The starting design was a 71-residue minibinder modelled against adenosylcobinamide kinase from an unclassified Corynebacterium.

Target sequence, possibly one domain of the protein: MRTLILGGARSGKSSFAENLIGEASCLYIATARPTPGDYDFAERIARHKSRRPAHWFTEQERDLLEILEEYTRPQSHRPEVDYILVDDLGTWLSYQYDIHKAWDKPRGSLHHLFDELVAKISAFPSTIDLIFVSPEVGMGIIPEYHAGRLFRDELGLLNQMIASAVDRSLFVVAGQALELHKSYD

Starting binder sequence: MAERFRAYADRLLAEFPGLSAKNRRRFDQQAAYFLQKVLDNPGITAAELAEVQDDFRQSFKYRLVYSAFFE

The two are predicted to dock like this:
Amino acid sequence: MRTLILGGARSGKSSFAENLIGEASCLYIATARPTPGDYDFAERIARHKSRRPAHWFTEQERDLLEILEEYTRPQSHRPEVDYILVDDLGTWLSYQYDIHKAWDKPRGSLHHLFDELVAKISAFPSTIDLIFVSPEVGMGIIPEYHAGRLFRDELGLLNQMIASAVDRSLFVVAGQALELHKSYD
Amino acid sequence: MAERFRAYADRLLAEFPGLSAKNRRRFDQQAAYFLQKVLDNPGITAAELAEVQDDFRQSFKYRLVYSAFFE
Repeated sequence: MRTLILGGARSGKSSFAENLIGEASCLYIATARPTPGDYDFAERIARHKSRRPAHWFTEQERDLLEILEEYTRPQSHRPEVDYILVDDLGTWLSYQYDIHKAWDKPRGSLHHLFDELVAKISAFPSTIDLIFVSPEVGMGIIPEYHAGRLFRDELGLLNQMIASAVDRSLFVVAGQALELHKSYD
Repeated sequence: MAERFRAYADRLLAEFPGLSAKNRRRFDQQAAYFLQKVLDNPGITAAELAEVQDDFRQSFKYRLVYSAFFE
């Protein structure tokens, strides 16, 4: 099953995702990356990683698209797991802007990566449950600077595209989930 | 080339009116980090300096977006 879990800041969305997995085997894909010279940020990232169950595998260096592609191959050098948890699409997207030097490029300059992610989800083996955590950022204060407005809008679009590619979407608020429905036959 | 980097940092800072005290400290920390890269390369070319400046610009925008949406 493919699941998208949305929520605002401090909604409990990541904890909700972890509780869905429980004691099952998991590859945790940590998407946040530290910035140069910011040791407090690096420590924050490390502290988030240490809160995960010790029996989970963790990926924190390779890109999300590369990891998903590996699971479409017949090769078995990757971890065998029941779940893959991506935490989160927001920090994945913000880092894509950083490494592609795209904060000053026109709106839509990274849409090929959105299309590629959707394609990798569609090709992903059905034997592994895939969970994406992503922030809902469209209901908050609009940042005064261009990069913040760009990110807000583009993450909203990415969330729509991923929601259309997964089997279910959950909106987490105050630690509780609402299932978001589209018409099913 | 250090003076040119410092002038660039002043121009970049001006693009972000109203930074919180936390985000201003993060800006200053990154500016110091990238300035040190300039100082550690005494033969730095103008093209290499521009690359360091752009790396700084992208890195700070990433950090600022993270602060706005994930903290």

All structures and binding changes here were computed, and none was measured.

The binder sat mainly on its third helix. Its Val65, Tyr66 and Phe69, with Phe70 just past the helix, covered a largely nonpolar surface that included target Phe41, Trp103, Val137 and Phe151. Earlier in that helix, binder Asp54 and Asp55 paired with target Lys101, and binder Arg57 and Lys61 with target Asp104. From the binder's second helix, Tyr33 and Phe34 rested on target Pro36.

The first trial was Tyr62→Arg, in the third helix. The tyrosine hydrogen-bonded to the backbone of target Arg33 and lay against target Thr35, Ser94, Tyr95, Asp98 and Trp103. Predicted affinity was higher than for the starting design, and the variant became the running best. Arginine kept most of the packing, formed a salt bridge with target Asp98, and added hydrogen bonds to target Thr35 and the Pro34 backbone. Its long chain probably filled the ring's place while bringing positive charge to a site lined with oxygen atoms. Elsewhere, binder Arg25 and Arg26 gained salt bridges to target Asp40.

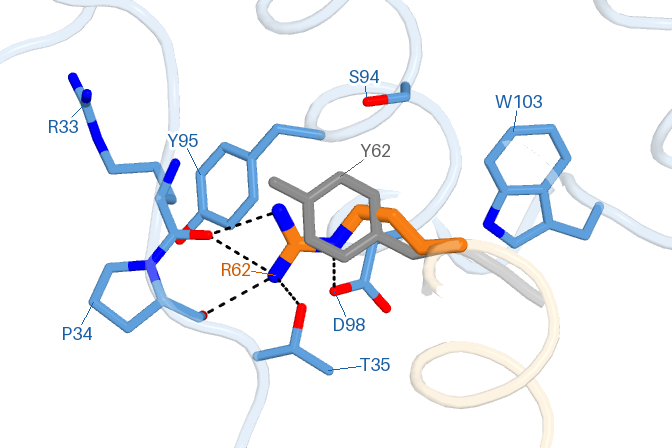
Tyr62→Arg, with the old side chain in gray, the new one in orange, and target residues including Arg33, Asp98 and Trp103 in blue. The close-ups each come from a single predicted structure, whose polar contacts are dashed; a bond that most other predictions lack is treated as absent in the text.

Next door, Lys61→Arg replaced a lysine that lay against target Trp103 and Ala147 and paired with target Asp104. Scoring suggested poorer binding, and lysine stayed. Arginine made the same contacts, so they did not explain the loss, although binder Asp54 now sat close to the like-charged target Asp104.

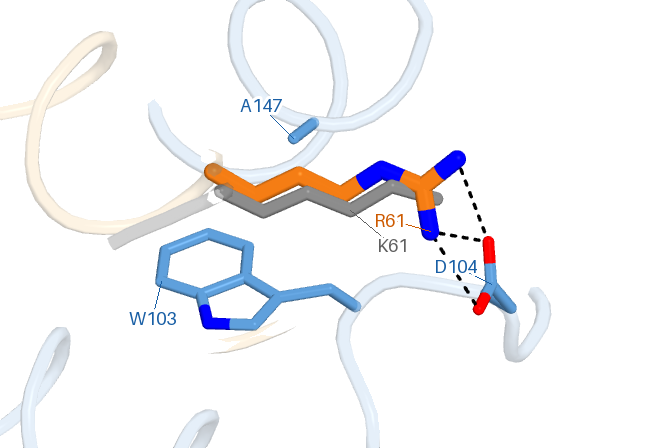
Lys61→Arg beside target Trp103, Asp104 and Ala147.

In the second helix, Arg25→Gln changed a residue that formed a salt bridge with target Asp40. The prediction was essentially no change in binding, and the edit was not kept. Glutamine found no lasting partner, and binder Arg26 also let go of target Asp40, suggesting that these bridges contributed little.

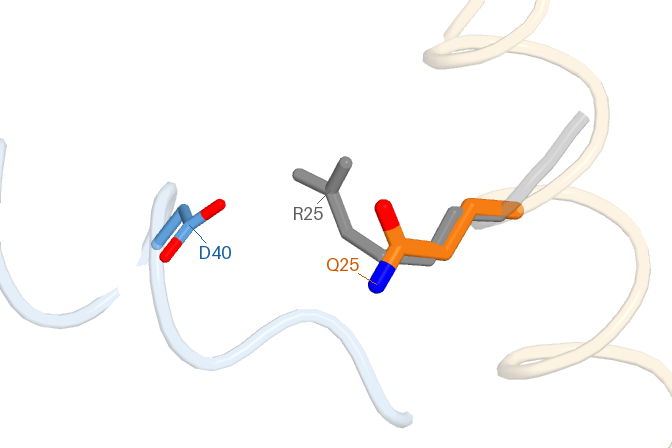
Arg25→Gln with target Asp40.

Arg57→Lys altered the third helix's other salt bridge to target Asp104. With this edit, the binder was expected to bind about as tightly, so the running best stood. Lysine preserved the bridge and rested against the aspartate, and either positive side chain seemed to serve.

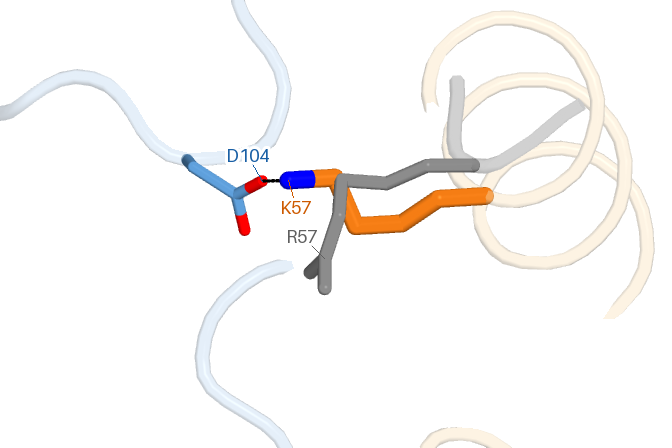
Arg57→Lys with target Asp104.

Tyr33→Phe removed the hydroxyl from a second-helix ring lying on target Pro36 and Gly37. The variant showed much the same modelled binding and was not adopted. Phenylalanine covered the same residues, which implied that the hydroxyl was dispensable.

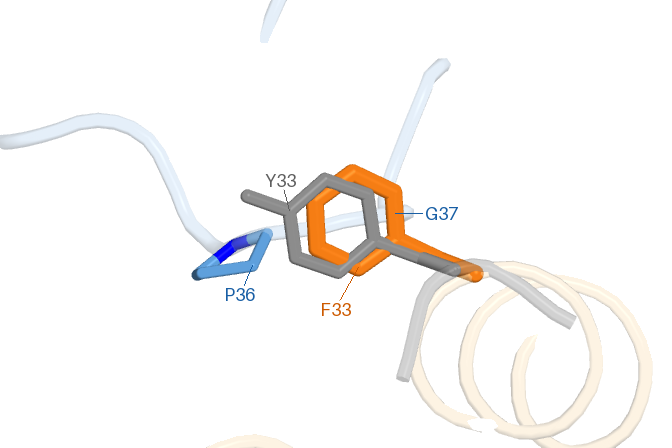
Tyr33→Phe beside target Pro36 and Gly37.

Arg57→Tyr put a neutral ring in place of the arginine paired with target Asp104. Predicted affinity was lower than for the running best, and arginine remained. Tyrosine touched and hydrogen-bonded to the aspartate but could not form a salt bridge, and binder Gln58 lost a hydrogen bond to the target Trp103 backbone. Since lysine had been tolerated here, positive charge was probably what mattered.

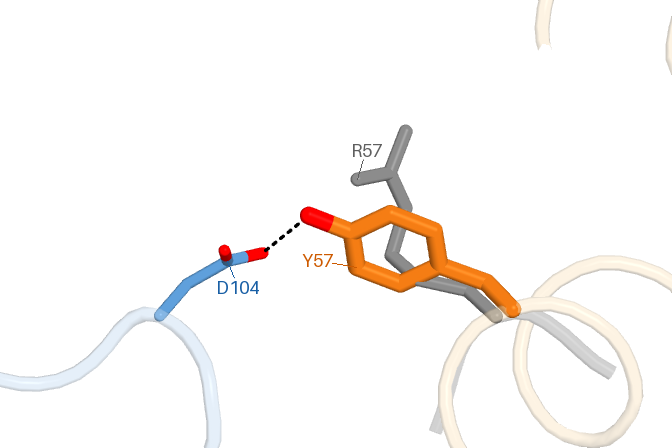
Arg57→Tyr with target Asp104.

Val65→Phe enlarged a third-helix residue nestled among target Trp103, Ala147 and Phe151. Scoring suggested far poorer binding, and the edit was dropped. The binder could no longer be placed reliably on the target, leaving no new contacts to interpret. A space suited to valine likely had no room for a ring, however hydrophobic.

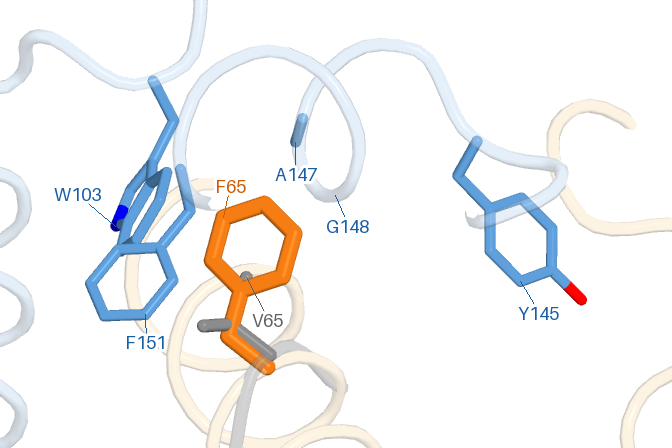
Val65→Phe among target Trp103, Tyr145, Ala147, Gly148 and Phe151.

Arg62→Pro replaced the arginine that bridged to target Asp98 and hydrogen-bonded along the target loop from Arg33 to Thr35. The prediction was a far worse binder, and arginine was retained. No dependable bound arrangement emerged. Proline cannot make those side-chain bonds and lacks the backbone hydrogen that a helix uses, so it may have disrupted both the contact site and the third helix.

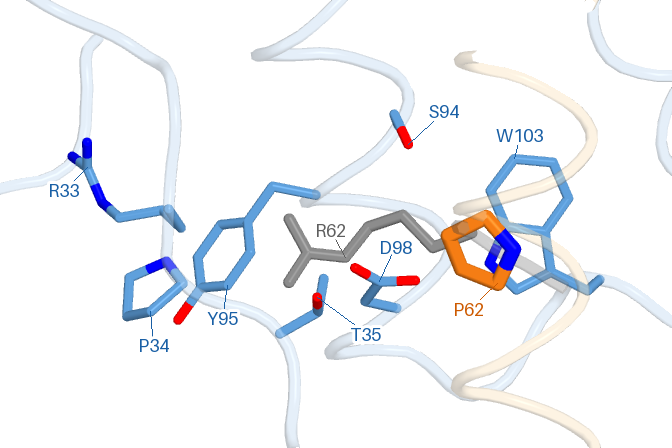
Arg62→Pro among target residues including Arg33, Thr35, Asp98 and Trp103.

Arg26→His changed a second-helix residue that leaned on target Asp40 and paired with its charge. The binder was expected to bind about as tightly, and the running best was unchanged. Histidine made no consistent contact, and the bridge from binder Arg25 disappeared too, again suggesting that target Asp40 offered little.

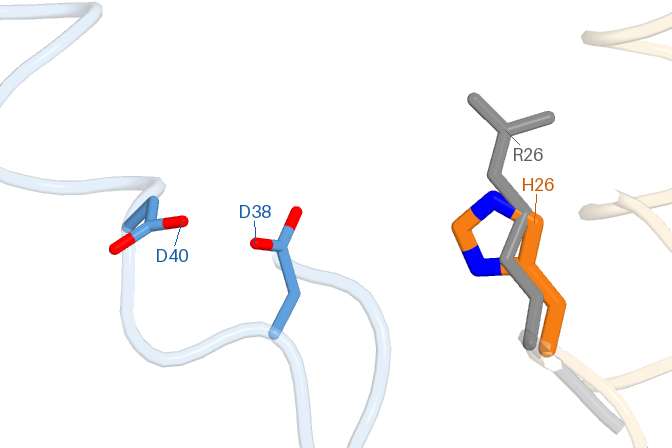
Arg26→His with target Asp38 and Asp40.

Leu64→Lys introduced a charge where the third helix met target Tyr145 through packing and a backbone hydrogen bond. The variant showed reduced binding in the model and was set aside. Both interactions survived, so the contacts gave no clear cause. Leucine may simply be the better neighbor for an aromatic ring, since partly burying a charge is costly.

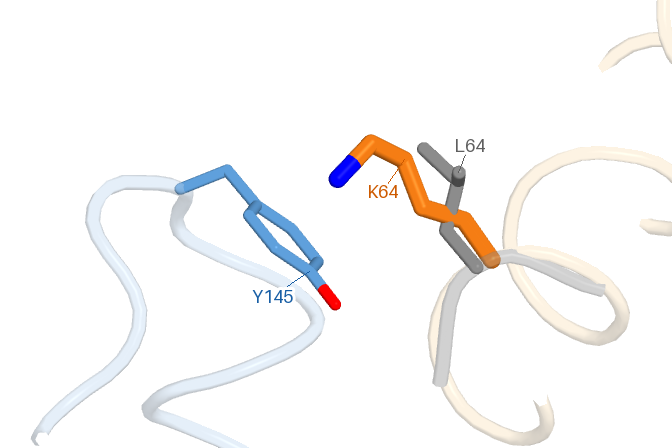
Leu64→Lys beside target Tyr145.

Asp54→Asn neutralized a third-helix residue that formed a salt bridge with target Lys101. Predicted affinity was higher, and this became the running best, with Arg62 carried along. Asparagine only grazed target Lys101 and Asp104. The aspartate had been near target Asp104 in the starting design, so relief of repulsion plausibly outweighed the lost bridge, especially as binder Asp55 still paired with target Lys101. Farther away, binder Glu71 gained a bridge to target Arg44, while binder Arg26 left target Asp40 and approached that same arginine.

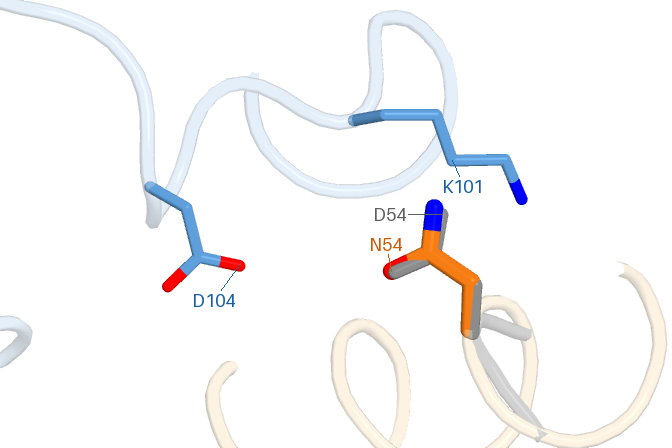
Asp54→Asn with target Lys101 and Asp104.

Lys61→Arg was then tried on this new background, where the lysine still met target Trp103, Ala147 and Asp104. Scoring again suggested poorer binding, and lysine stayed. Arginine once more reproduced the contacts. With binder Asp54 gone, its repulsion could not account for both results, and the broader arginine tip may just fit less well here.

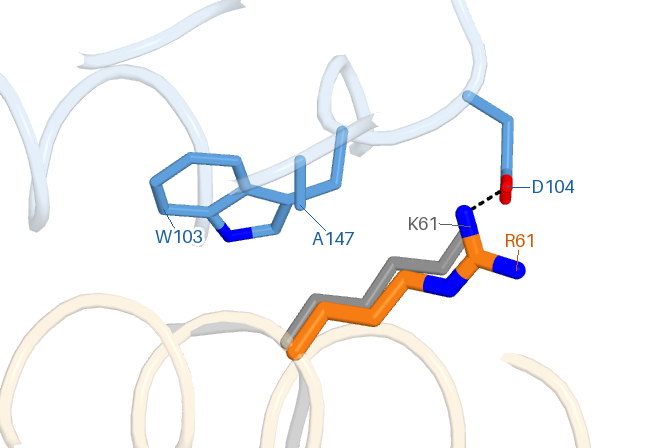
Lys61→Arg with target Trp103, Asp104 and Ala147.

Ala46→Asp added a negative charge at a third-helix position with no regular target contact. The computed result was no appreciable change in binding, and the edit was not kept. Aspartate also stayed clear of the target, which likely explained the indifference.

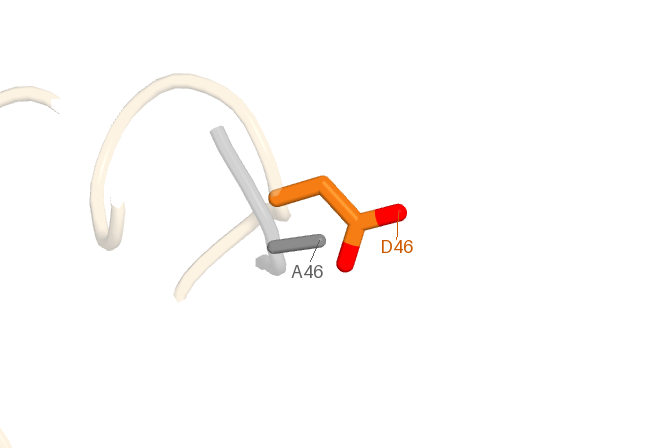
Ala46→Asp, with no target residue near enough to be drawn.

Pro17→Leu changed a binder loop residue that only brushed target Tyr145. With this edit, the binder was expected to bind less tightly, so proline remained. The position gained a backbone hydrogen bond to that tyrosine, but binder Tyr66 lost contact with target Thr91, and binder Glu71 with target Arg44. Proline's rigidity may have helped hold the loop in shape.

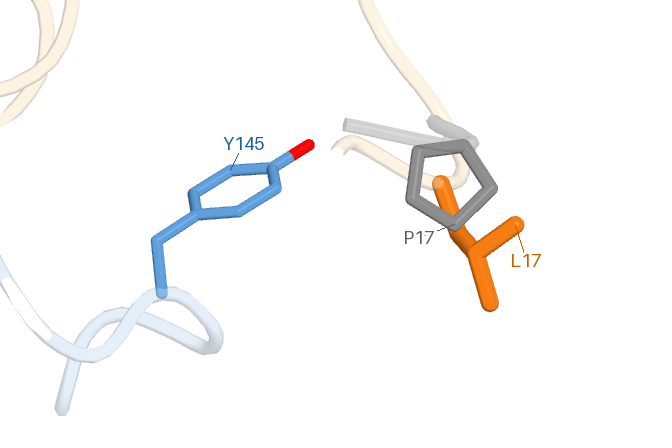
Pro17→Leu beside target Tyr145.

At the binder's C-terminus, Glu71→Pro replaced the glutamate paired with target Arg44. The variant showed essentially unchanged predicted binding and was not carried forward. Proline touched target Ala9, while target Arg44 took hydrogen bonds from binder Tyr66 and the backbone of binder residues 70 and 71. These may have offset the missing bridge, or the bridge may have been worth little.

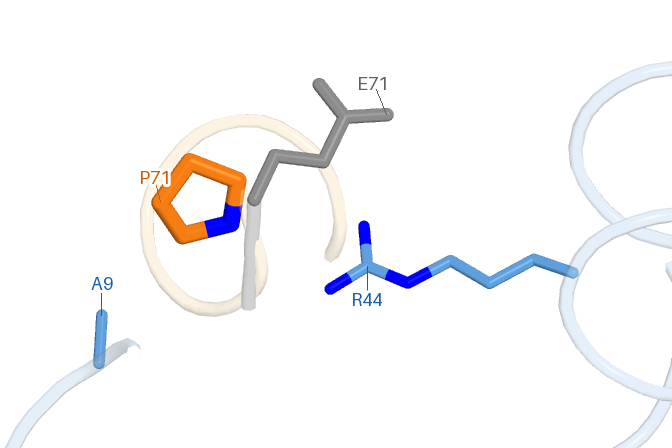
Glu71→Pro with target Ala9 and Arg44.

Arg26→Glu reversed a second-helix charge that now lay near the similarly positive target Arg44. Predicted affinity was similar to that of the running best, which stood. Glutamate merely skimmed target Thr35. Binder Gln29 gained contact with target Gly37, but the bridges from binder Arg63 to target Asp38 and from binder Glu71 to target Arg44 were lost. Together with the histidine result, this suggested no strong charge preference at position 26.

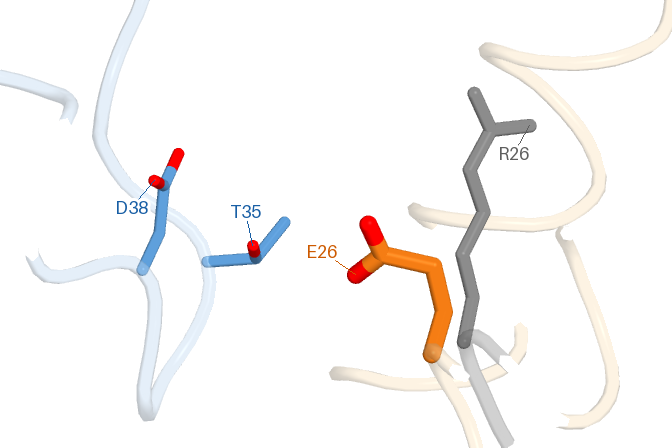
Arg26→Glu with target Thr35 and Asp38.

Leu19→Lys placed a charge on a binder loop residue in glancing contact with target Tyr145. Scoring suggested poorer binding, and the edit was discarded. Lysine made no sustained target contact, and binder Tyr66 slipped off target Thr91, as it had with Pro17→Leu. The effect was possibly indirect, through the binder's own packing.

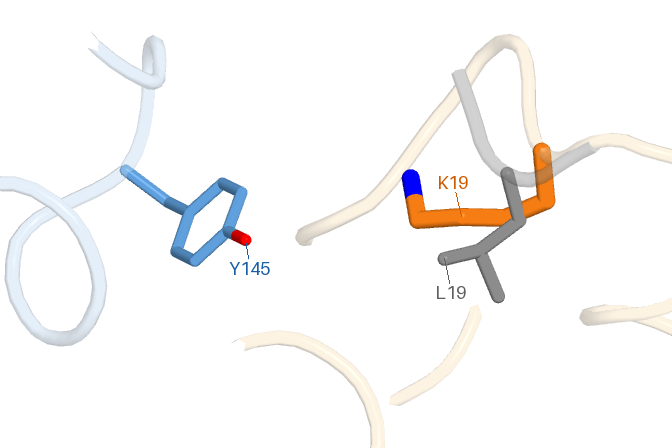
Leu19→Lys with target Tyr145.

The best design overall was Tyr62→Arg + Asp54→Asn, which had a confidently modelled interface and was predicted to bind far better than the start.

Final binder sequence: MAERFRAYADRLLAEFPGLSAKNRRRFDQQAAYFLQKVLDNPGITAAELAEVQNDFRQSFKRRLVYSAFFE

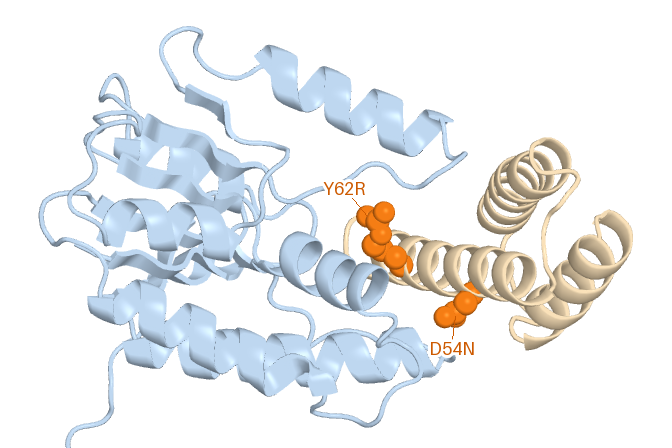
The final complex, with the target in pale blue, the binder in pale orange, and binder Asn54 and Arg62 as orange spheres.

Against this target, the predictions favored an interface carried by the binder's third helix. Arginine at binder position 62 suited target Asp98 and the nearby loop backbone, and compact valine at 65 suited the space by target Trp103 and Phe151. Around target Asp104, the preferred binder residues were neutral asparagine at 54, arginine or lysine at 57, and lysine at 61, while leucine at 64 was preferred beside target Tyr145. Binder Gln58, Tyr66, Phe69 and Phe70 also made much of the interface, though none was varied.

The predictions disfavored a bulky ring at binder position 65 and proline at 62 most strongly, followed by tyrosine at 57, arginine at 61, lysine at 19 or 64, and leucine at 17. The edits tried at 25, 26, 33, 46 and 71 made little predicted difference, so matching charge and size along the central helix appeared to matter more than salt bridges at the edge.